# Designing a minibinder against ribosomal protein bS6

The target, small ribosomal subunit protein bS6 from an unclassified Candidatus Pelagibacter: MKLYEHTIITKPNLTKSQLEEVHNSLKSLIEKNSGKIIKIEEWGMLNFSQPIKKTKKGFYSHLKIECPGENILELEKNESINSSILRFLTVKVKKHDLESNYFTLKNPQEGLTNKTKDNETK

The starting design, an 85-residue minibinder: GEARRETEDYTYVLKDGILRVYDENGNLLYEIDADEEGMDLSEDDEFITAGIQRDPDDPDKLLLMLIVRKPDGNLELYQYEIPLN

In silico complex, binder last:
Amino acid sequence: MKLYEHTIITKPNLTKSQLEEVHNSLKSLIEKNSGKIIKIEEWGMLNFSQPIKKTKKGFYSHLKIECPGENILELEKNESINSSILRFLTVKVKKHDLESNYFTLKNPQEGLTNKTKDNETK
Amino acid sequence: GEARRETEDYTYVLKDGILRVYDENGNLLYEIDADEEGMDLSEDDEFITAGIQRDPDDPDKLLLMLIVRKPDGNLELYQYEIPLN
């Protein structure tokens, strides 16, 4: 078992049903061999500095995972052939940081982050 | 100051306009001039996540992906292609 941060970026025009299908298929692959999704963060729309497949933005989902490395290989193979996925990124980490806010979940409406929500808990 | 992100395999450090990538043993792997590459990176940016993986569109290249939060709160994705030797 190893710890991963897995980020996917999907086409901006997916329906909610289409997005759920993508997420469910990824969940099934991650959870094989006693894998676990520890935390999910949905950031909404993310702007690109350069277009990806003629698209300037995409829907950003970030997952904190504990699974065997074989699950990641299968996951990435499936993502590379999925036309709804523009990009994906896997980062192996030494531990999950569940307390700090590395990946912004504070603005559920869009990919645009609202810092005022972050400051209300002080 | 500097902006940085440490992962198990790599450490990414931006200082003085240069993005440096180190391996797990501290060896310098890449030195990328952010201005030359058109990356509007700043030491005030928060590095949210970063990784290097096989380029999904070109099997002969790696793709560095860096997602930052700008001081105004906006998120930006930067990409840099690394040829395989």

The site is a face of the target's β-sheet with its neighboring loops. It includes the hydrophobic side chains of Trp43, Leu46, Tyr60, Leu89, Val91, Tyr102 and Phe103, the charges of Glu5 and Arg87, and exposed backbone at Asn47 and Ser49. The binder meets it mainly with strands 5, 6 and 7.

All structures and binding changes here are computational predictions, not measurements. Each variant is built on and compared with the template, the best design so far.

## Strand 7 and the middle of the sheet

Leu75→Arg: no predicted change in binding. On strand 7, Leu75 packs against target Trp43 and Leu46. Arginine gives that up, but hydrogen bonds to the Trp43 backbone, touches Phe103 and pairs its own backbone with Asn47. The trade appears even, and leucine stays.

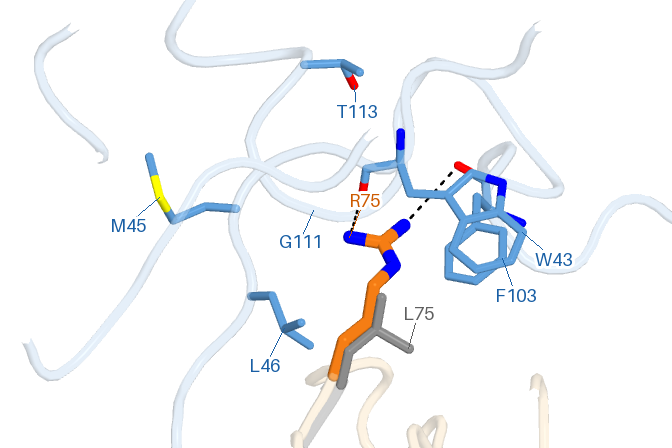
Leu75→Arg near target Trp43, Leu46 and Phe103, with the old side chain gray, the new one orange and target residues blue. Here and below, any dashes link polar atoms that lie close in one sampled model; some don't hold up in repeat predictions, and the text doesn't count them.

For the variant combining Ala50→Leu and Ile67→Thr, the modelled result is a loss relative to the template. Position 50, on strand 5, only grazes target Leu89 and Val91 with either side chain. On strand 6, Thr67 still rests against target Tyr60 and adds a hydrogen bond to it. A smaller, polar residue may suit this hydrophobic surface less well, but the two swaps cannot be judged separately.

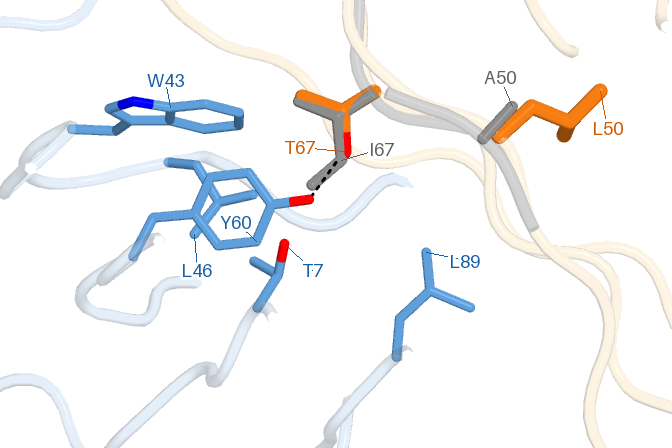
Ala50→Leu and Ile67→Thr, with target Trp43, Tyr60 and Leu89.

Next is Gln79→Glu, which is predicted to help binding. Gln79, on strand 7, packs against target Ile52 and hydrogen bonds to Arg87. Glutamate has nearly the same shape but a negative charge, and it lies against Arg87 in a salt bridge. That pairing probably outweighs the lost Ile52 contact and binder Ile48's lost contact with target Phe103. Glu79 enters the template.

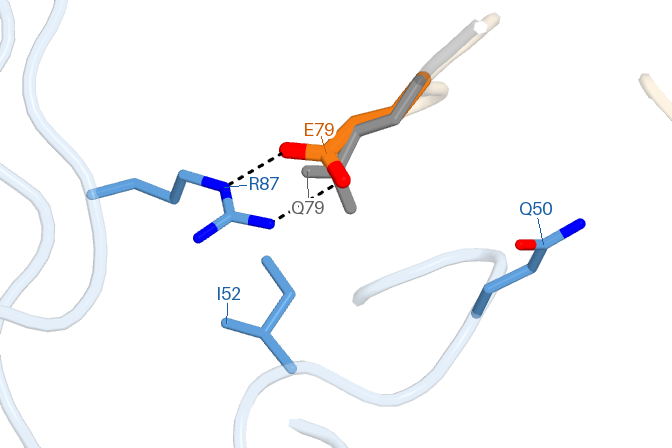
Gln79→Glu beside target Gln50, Ile52 and Arg87.

The modelled interaction between the target and the Glu79→Lys variant suffers badly. The salt bridge disappears, and lysine, resting on target Gln50, puts a positive charge close to Arg87. Binder residue 75 also loses its backbone pairing with target Asn47. Replacing attraction with repulsion is the likely cause.

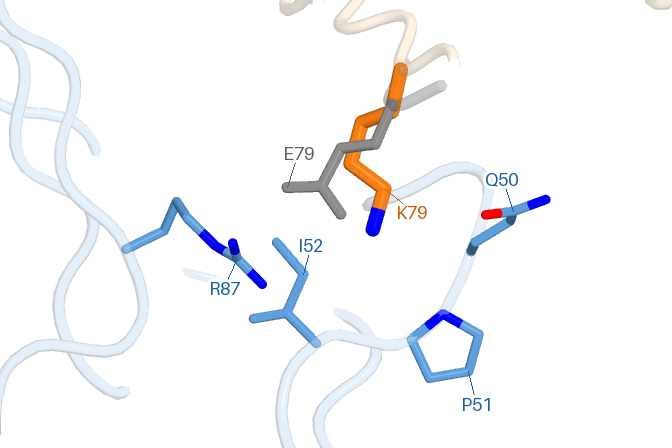
Glu79→Lys with target Gln50, Pro51 and Arg87.

The Thr49→Tyr swap hurts predicted binding. Thr49, on strand 5, only brushes target Glu5, Thr7, Tyr60, Leu89 and Val91. Tyrosine hydrogen bonds to Glu5 and packs against it, His62, Leu89 and Val91. Despite these added contacts, the ring may be too bulky for the space between the sheets.

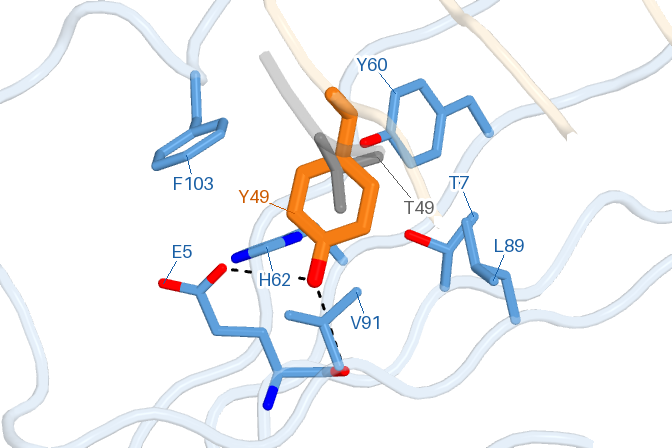
Thr49→Tyr among target Glu5, His62, Leu89 and Val91.

Tyr78→Asn: binding is expected to stay about the same. This strand 7 residue trades packing against target Ser49 for a hydrogen bond to it. Either contact seems adequate, and the template keeps tyrosine.

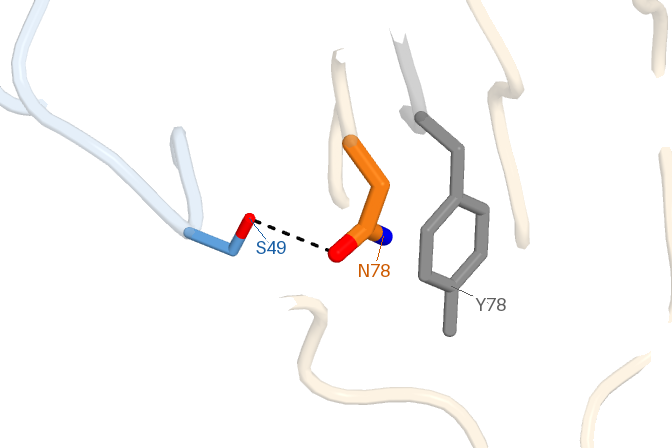
Tyr78→Asn next to target Ser49.

For the Leu77→Ile variant, computed binding falls below the template's. Leu77 packs against target Leu46 and Phe48 and pairs its backbone with Asn47 and Ser49. Isoleucine packs against Phe48 and Tyr60 and keeps a backbone hydrogen bond to Ser49, but both it and binder residue 75 lose their pairing with Asn47. Branching next to the backbone may push strand 7 out of alignment.

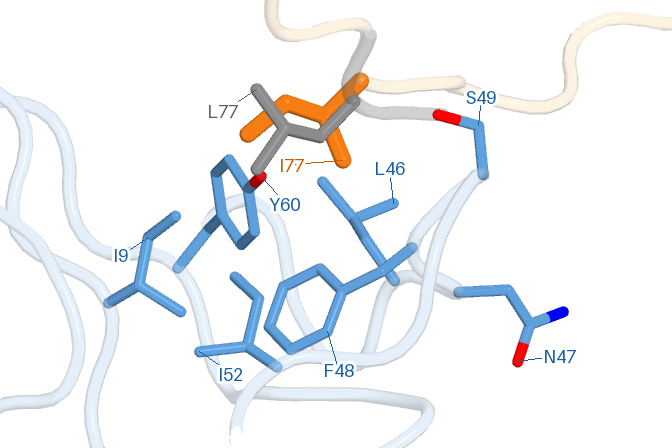
Leu77→Ile with target Leu46, Asn47, Phe48, Ser49 and Tyr60.

Consider Glu79→Tyr, which weakens predicted binding. Tyrosine hydrogen bonds to the backbone of target Gln50 and Pro51 and packs against Gln50 and Ile52. These neutral contacts apparently cannot replace the salt bridge to Arg87.

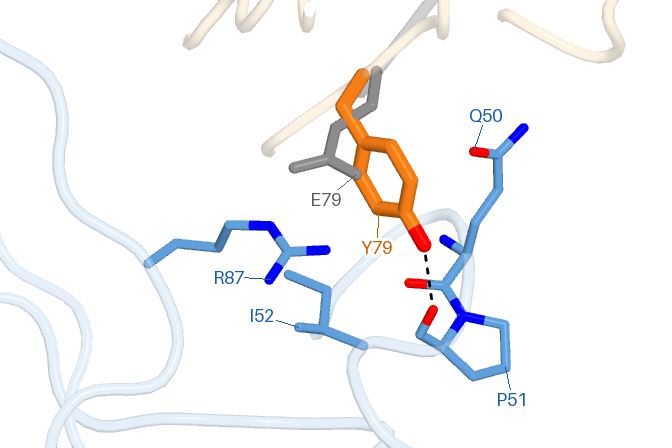
Glu79→Tyr near target Gln50, Pro51, Ile52 and Arg87.

The predicted interaction with the Thr49→Phe variant suffers greatly. Where threonine makes glancing contact, the ring presses against target Glu5, Thr7, His62, Leu89 and Val91. Crowding would explain both aromatic results, and phenylalanine may fare worse because it has no hydroxyl to offer Glu5.

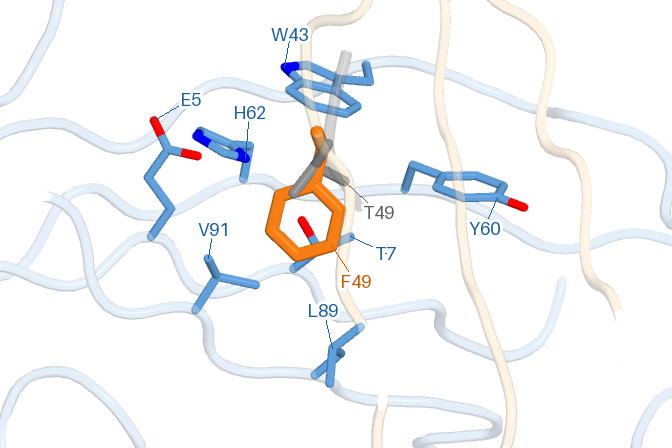
Thr49→Phe among target Glu5, Thr7, His62, Leu89 and Val91.

## The N-terminal region and the contacts around Arg87

The Glu8→Trp swap is neutral for modelled binding. In the template, this loop residue forms a salt bridge and a backbone pairing with target Lys92, and also touches Lys94. Tryptophan loses both polar links and lies along Lys92, Val93 and Lys94. The broader packing may compensate, and Glu8 stays.

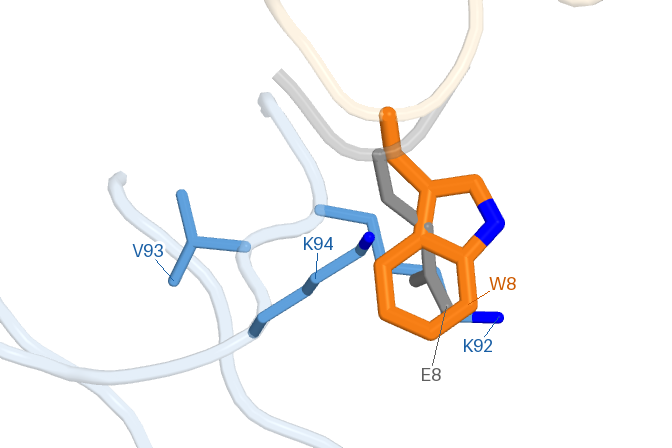
Glu8→Trp beside target Lys92, Val93 and Lys94.

Arg5→Lys with Gln53→Lys: a better predicted binder. On strand 1, Arg5 has a salt bridge to target Glu5 and a hydrogen bond to Tyr102, whereas Lys5 makes no lasting contact. On strand 5, Lys53 keeps glutamine's hydrogen bond to the backbone of target Phe88 but no longer packs against Leu89. The contacts do not explain the gain, and neither swap can be credited alone. Both join the template.

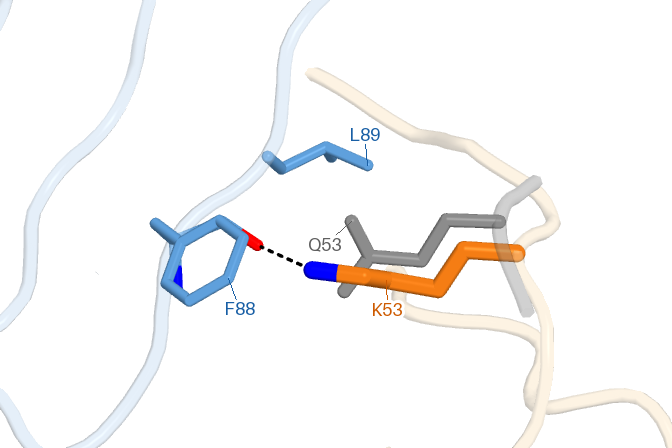
Gln53→Lys with target Phe88 and Leu89.

For the Glu79→Ala variant, the computed result is a large loss. Alanine cannot reach target Arg87 and hardly meets Ser49. Binder Asp57 picks up a salt bridge to Arg87, but this does not rescue the variant, suggesting that the position of the acid matters as well as its charge.

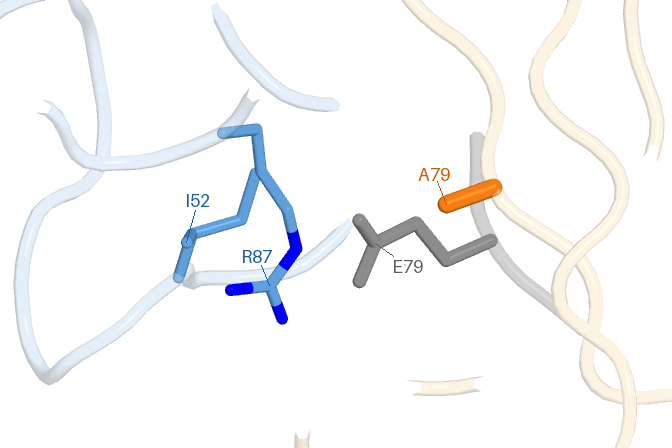
Glu79→Ala near target Ile52 and Arg87.

## The Trp43 and Phe103 patch and its neighbors

Now Leu75→Gly, which is predicted to improve binding. Glycine gives up leucine's packing against target Trp43 and Leu46 but keeps the backbone pairing with Asn47. Binder Ile67 and Leu77 also leave Leu46, while Ile67 gains contact with Trp43, and binder Ile48 and Arg69 with Phe103. The binder may settle better onto this aromatic patch, although the neutral arginine result shows that size alone is not the issue. Gly75 is carried forward.

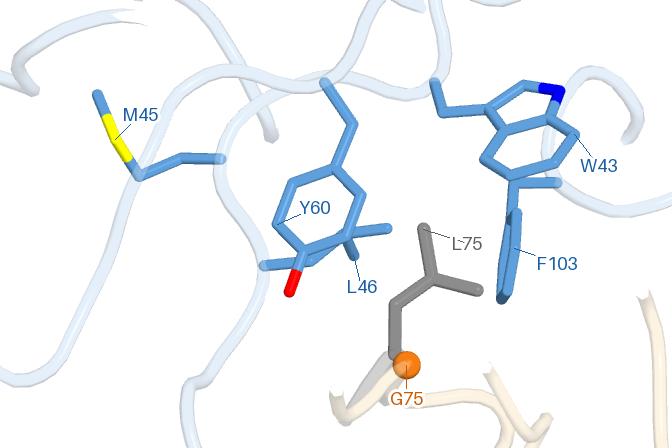
Leu75→Gly with target Trp43, Leu46 and Phe103.

With Ile48→Ala and Gly75→Asn together, the modelled interaction suffers severely. On strand 5, Ala48 still touches target Trp43 and Phe103 but loses Tyr102. Asn75 keeps the Asn47 pairing, hydrogen bonds to the Trp43 backbone and packs against Trp43 and Leu46. The binder shifts on the target: its Ile67 and Leu77 return to Leu46, and its Glu76 comes away from Asn47 and Ser49. This variant alone cannot show which swap is responsible.

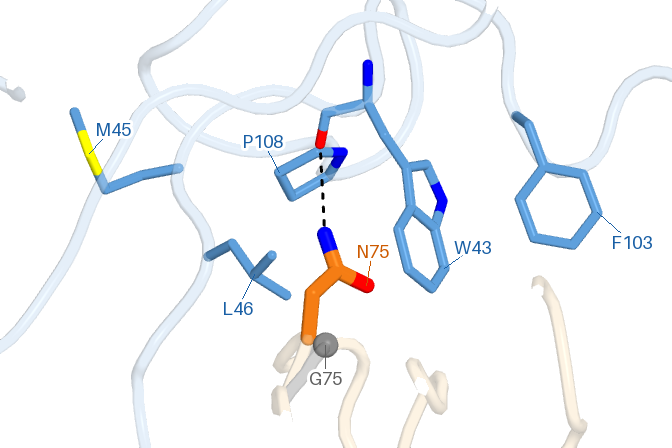
Gly75→Asn near target Trp43, Met45, Leu46 and Phe103.

The Gly73→Ser swap leaves predicted binding about where it was. Both residues only skim target Phe103, so this part of strand 7 seems peripheral. Glycine stays.

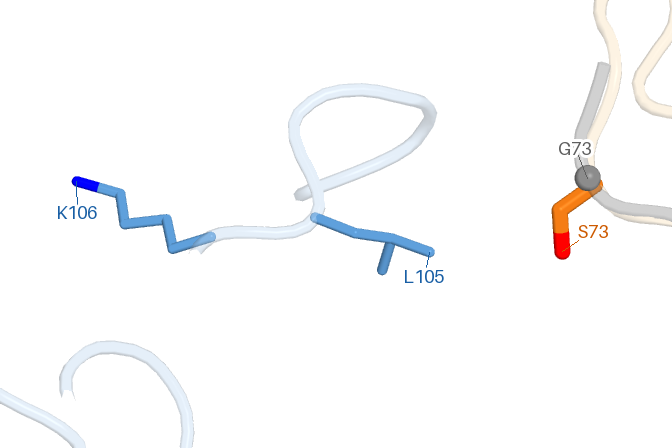
Gly73→Ser with target Leu105 and Lys106.

Ile48→Ala on its own: no appreciable change in computed binding. Like isoleucine, alanine touches target Trp43, Tyr102 and Phe103, and binder Glu46 and Thr49 add contacts to the same patch. The earlier double swap's loss therefore points to Asn75, alone or in combination with Ala48. The template keeps Ile48.

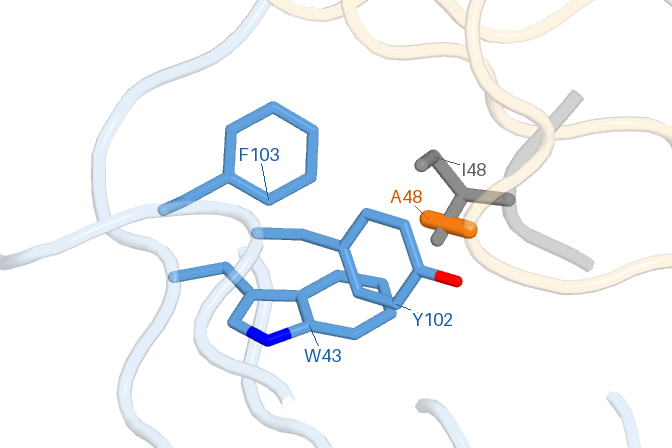
Ile48→Ala against target Trp43, Tyr102 and Phe103.

For the Ile48→Val variant, the prediction is parity with the template, which is retained. Valine meets the same three target aromatics. Position 48 appears to accept aliphatic side chains of several sizes.

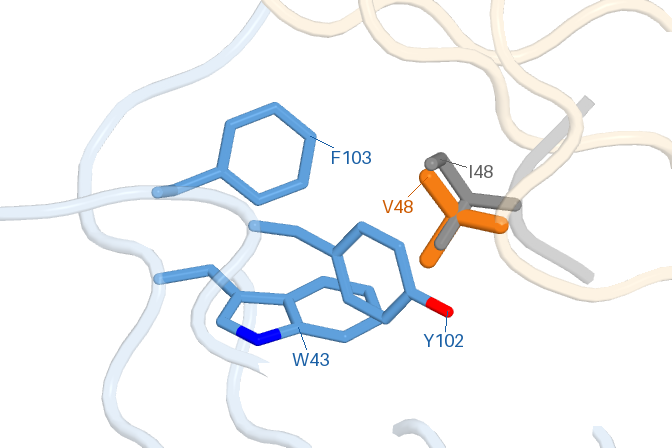
Ile48→Val against target Trp43, Tyr102 and Phe103.

## Across the binder's sheet

Take Thr49→Phe with Leu77→Tyr, a pair that sharply reduces predicted binding. Phe49 again fills the space by target Glu5, Thr7, His62, Leu89 and Val91, now touching Trp43 too. Tyr77 preserves the backbone pairing and reaches beyond target Phe48 to Ile9, Ile52 and Tyr60. Binder Glu79 stops packing against target Arg87. Phe49 alone gave a large loss on an earlier template, so it could account for this one, leaving the effect of Tyr77 unknown.

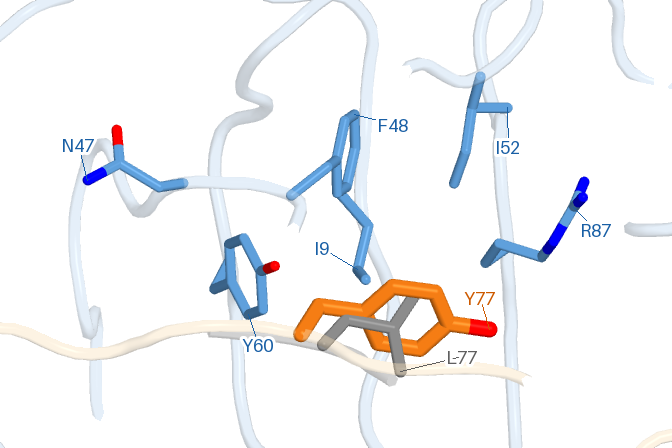
Leu77→Tyr among target Ile9, Phe48, Ile52 and Tyr60.

The modelled interaction with the Met65→Asn and Arg69→Leu variant is much poorer. Both swaps lie on strand 6. Met65 spans target Arg87 and Leu89, while the shorter, polar asparagine reaches only Leu89. Arg69 hydrogen bonds to the backbone of target Tyr102 and packs against Tyr102 and Phe103, while leucine keeps only Phe103. Either loss, or both, could be responsible.

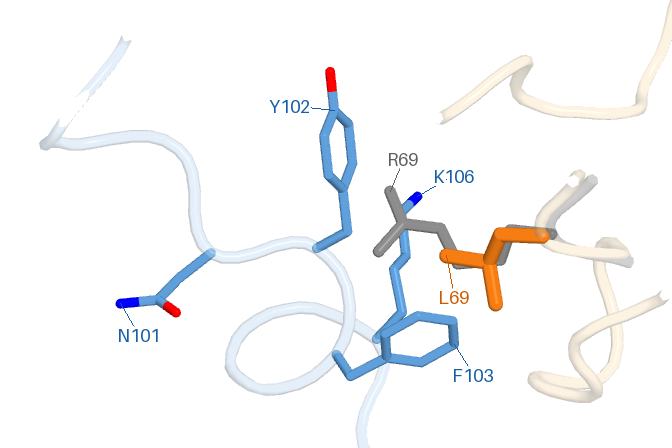
Arg69→Leu near target Asn101, Tyr102 and Phe103.

## What this target wants

The best design carries Arg5→Lys, Gln53→Lys, Leu75→Gly and Gln79→Glu. It is predicted to bind far better than the starting design, with a confidently modelled interface.

Its sequence: GEARKETEDYTYVLKDGILRVYDENGNLLYEIDADEEGMDLSEDDEFITAGIKRDPDDPDKLLLMLIVRKPDGNGELYEYEIPLN

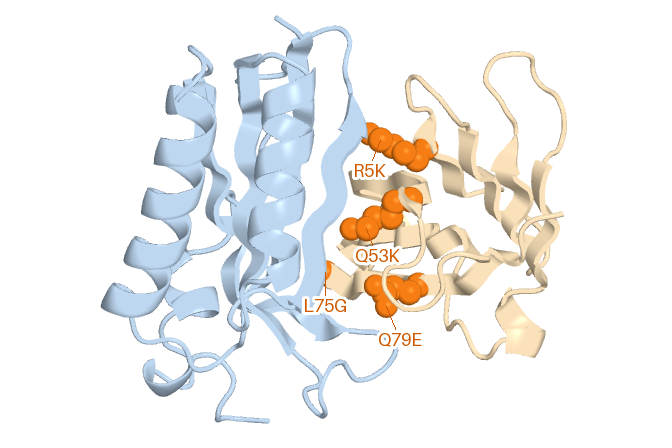
The final complex, with the target pale blue, the binder pale orange and side chains that differ from the start shown as orange spheres.

Most clearly, the predictions favor glutamate at binder position 79, paired with target Arg87. Glutamine, tyrosine, alanine and lysine all do less well. They also favor keeping strand 7 paired with the backbone of target Asn47 and Ser49, using leucine rather than isoleucine at 77 and glycine at 75. Asparagine at 75 is suspect.

On the sheet face, the predictions favor a modest side chain such as threonine at binder position 49, where aromatic rings are best avoided despite their extra contacts. Binder Met65 covers target Arg87 and Leu89, Ile67 meets Thr7, Trp43 and Tyr60, and Arg69 holds Tyr102 and Phe103. These three are worth keeping, though they were changed only in double swaps, just as the favored lysines at 5 and 53 were tested only together.

There is more freedom at binder position 48, where isoleucine, valine and alanine all suit the target's aromatic patch, and the swaps tried at 8, 73 and 78 make little predicted difference. Overall, the predictions favor a well-placed charge, intact backbone pairing and side chains that fit the available space over simply adding contacts.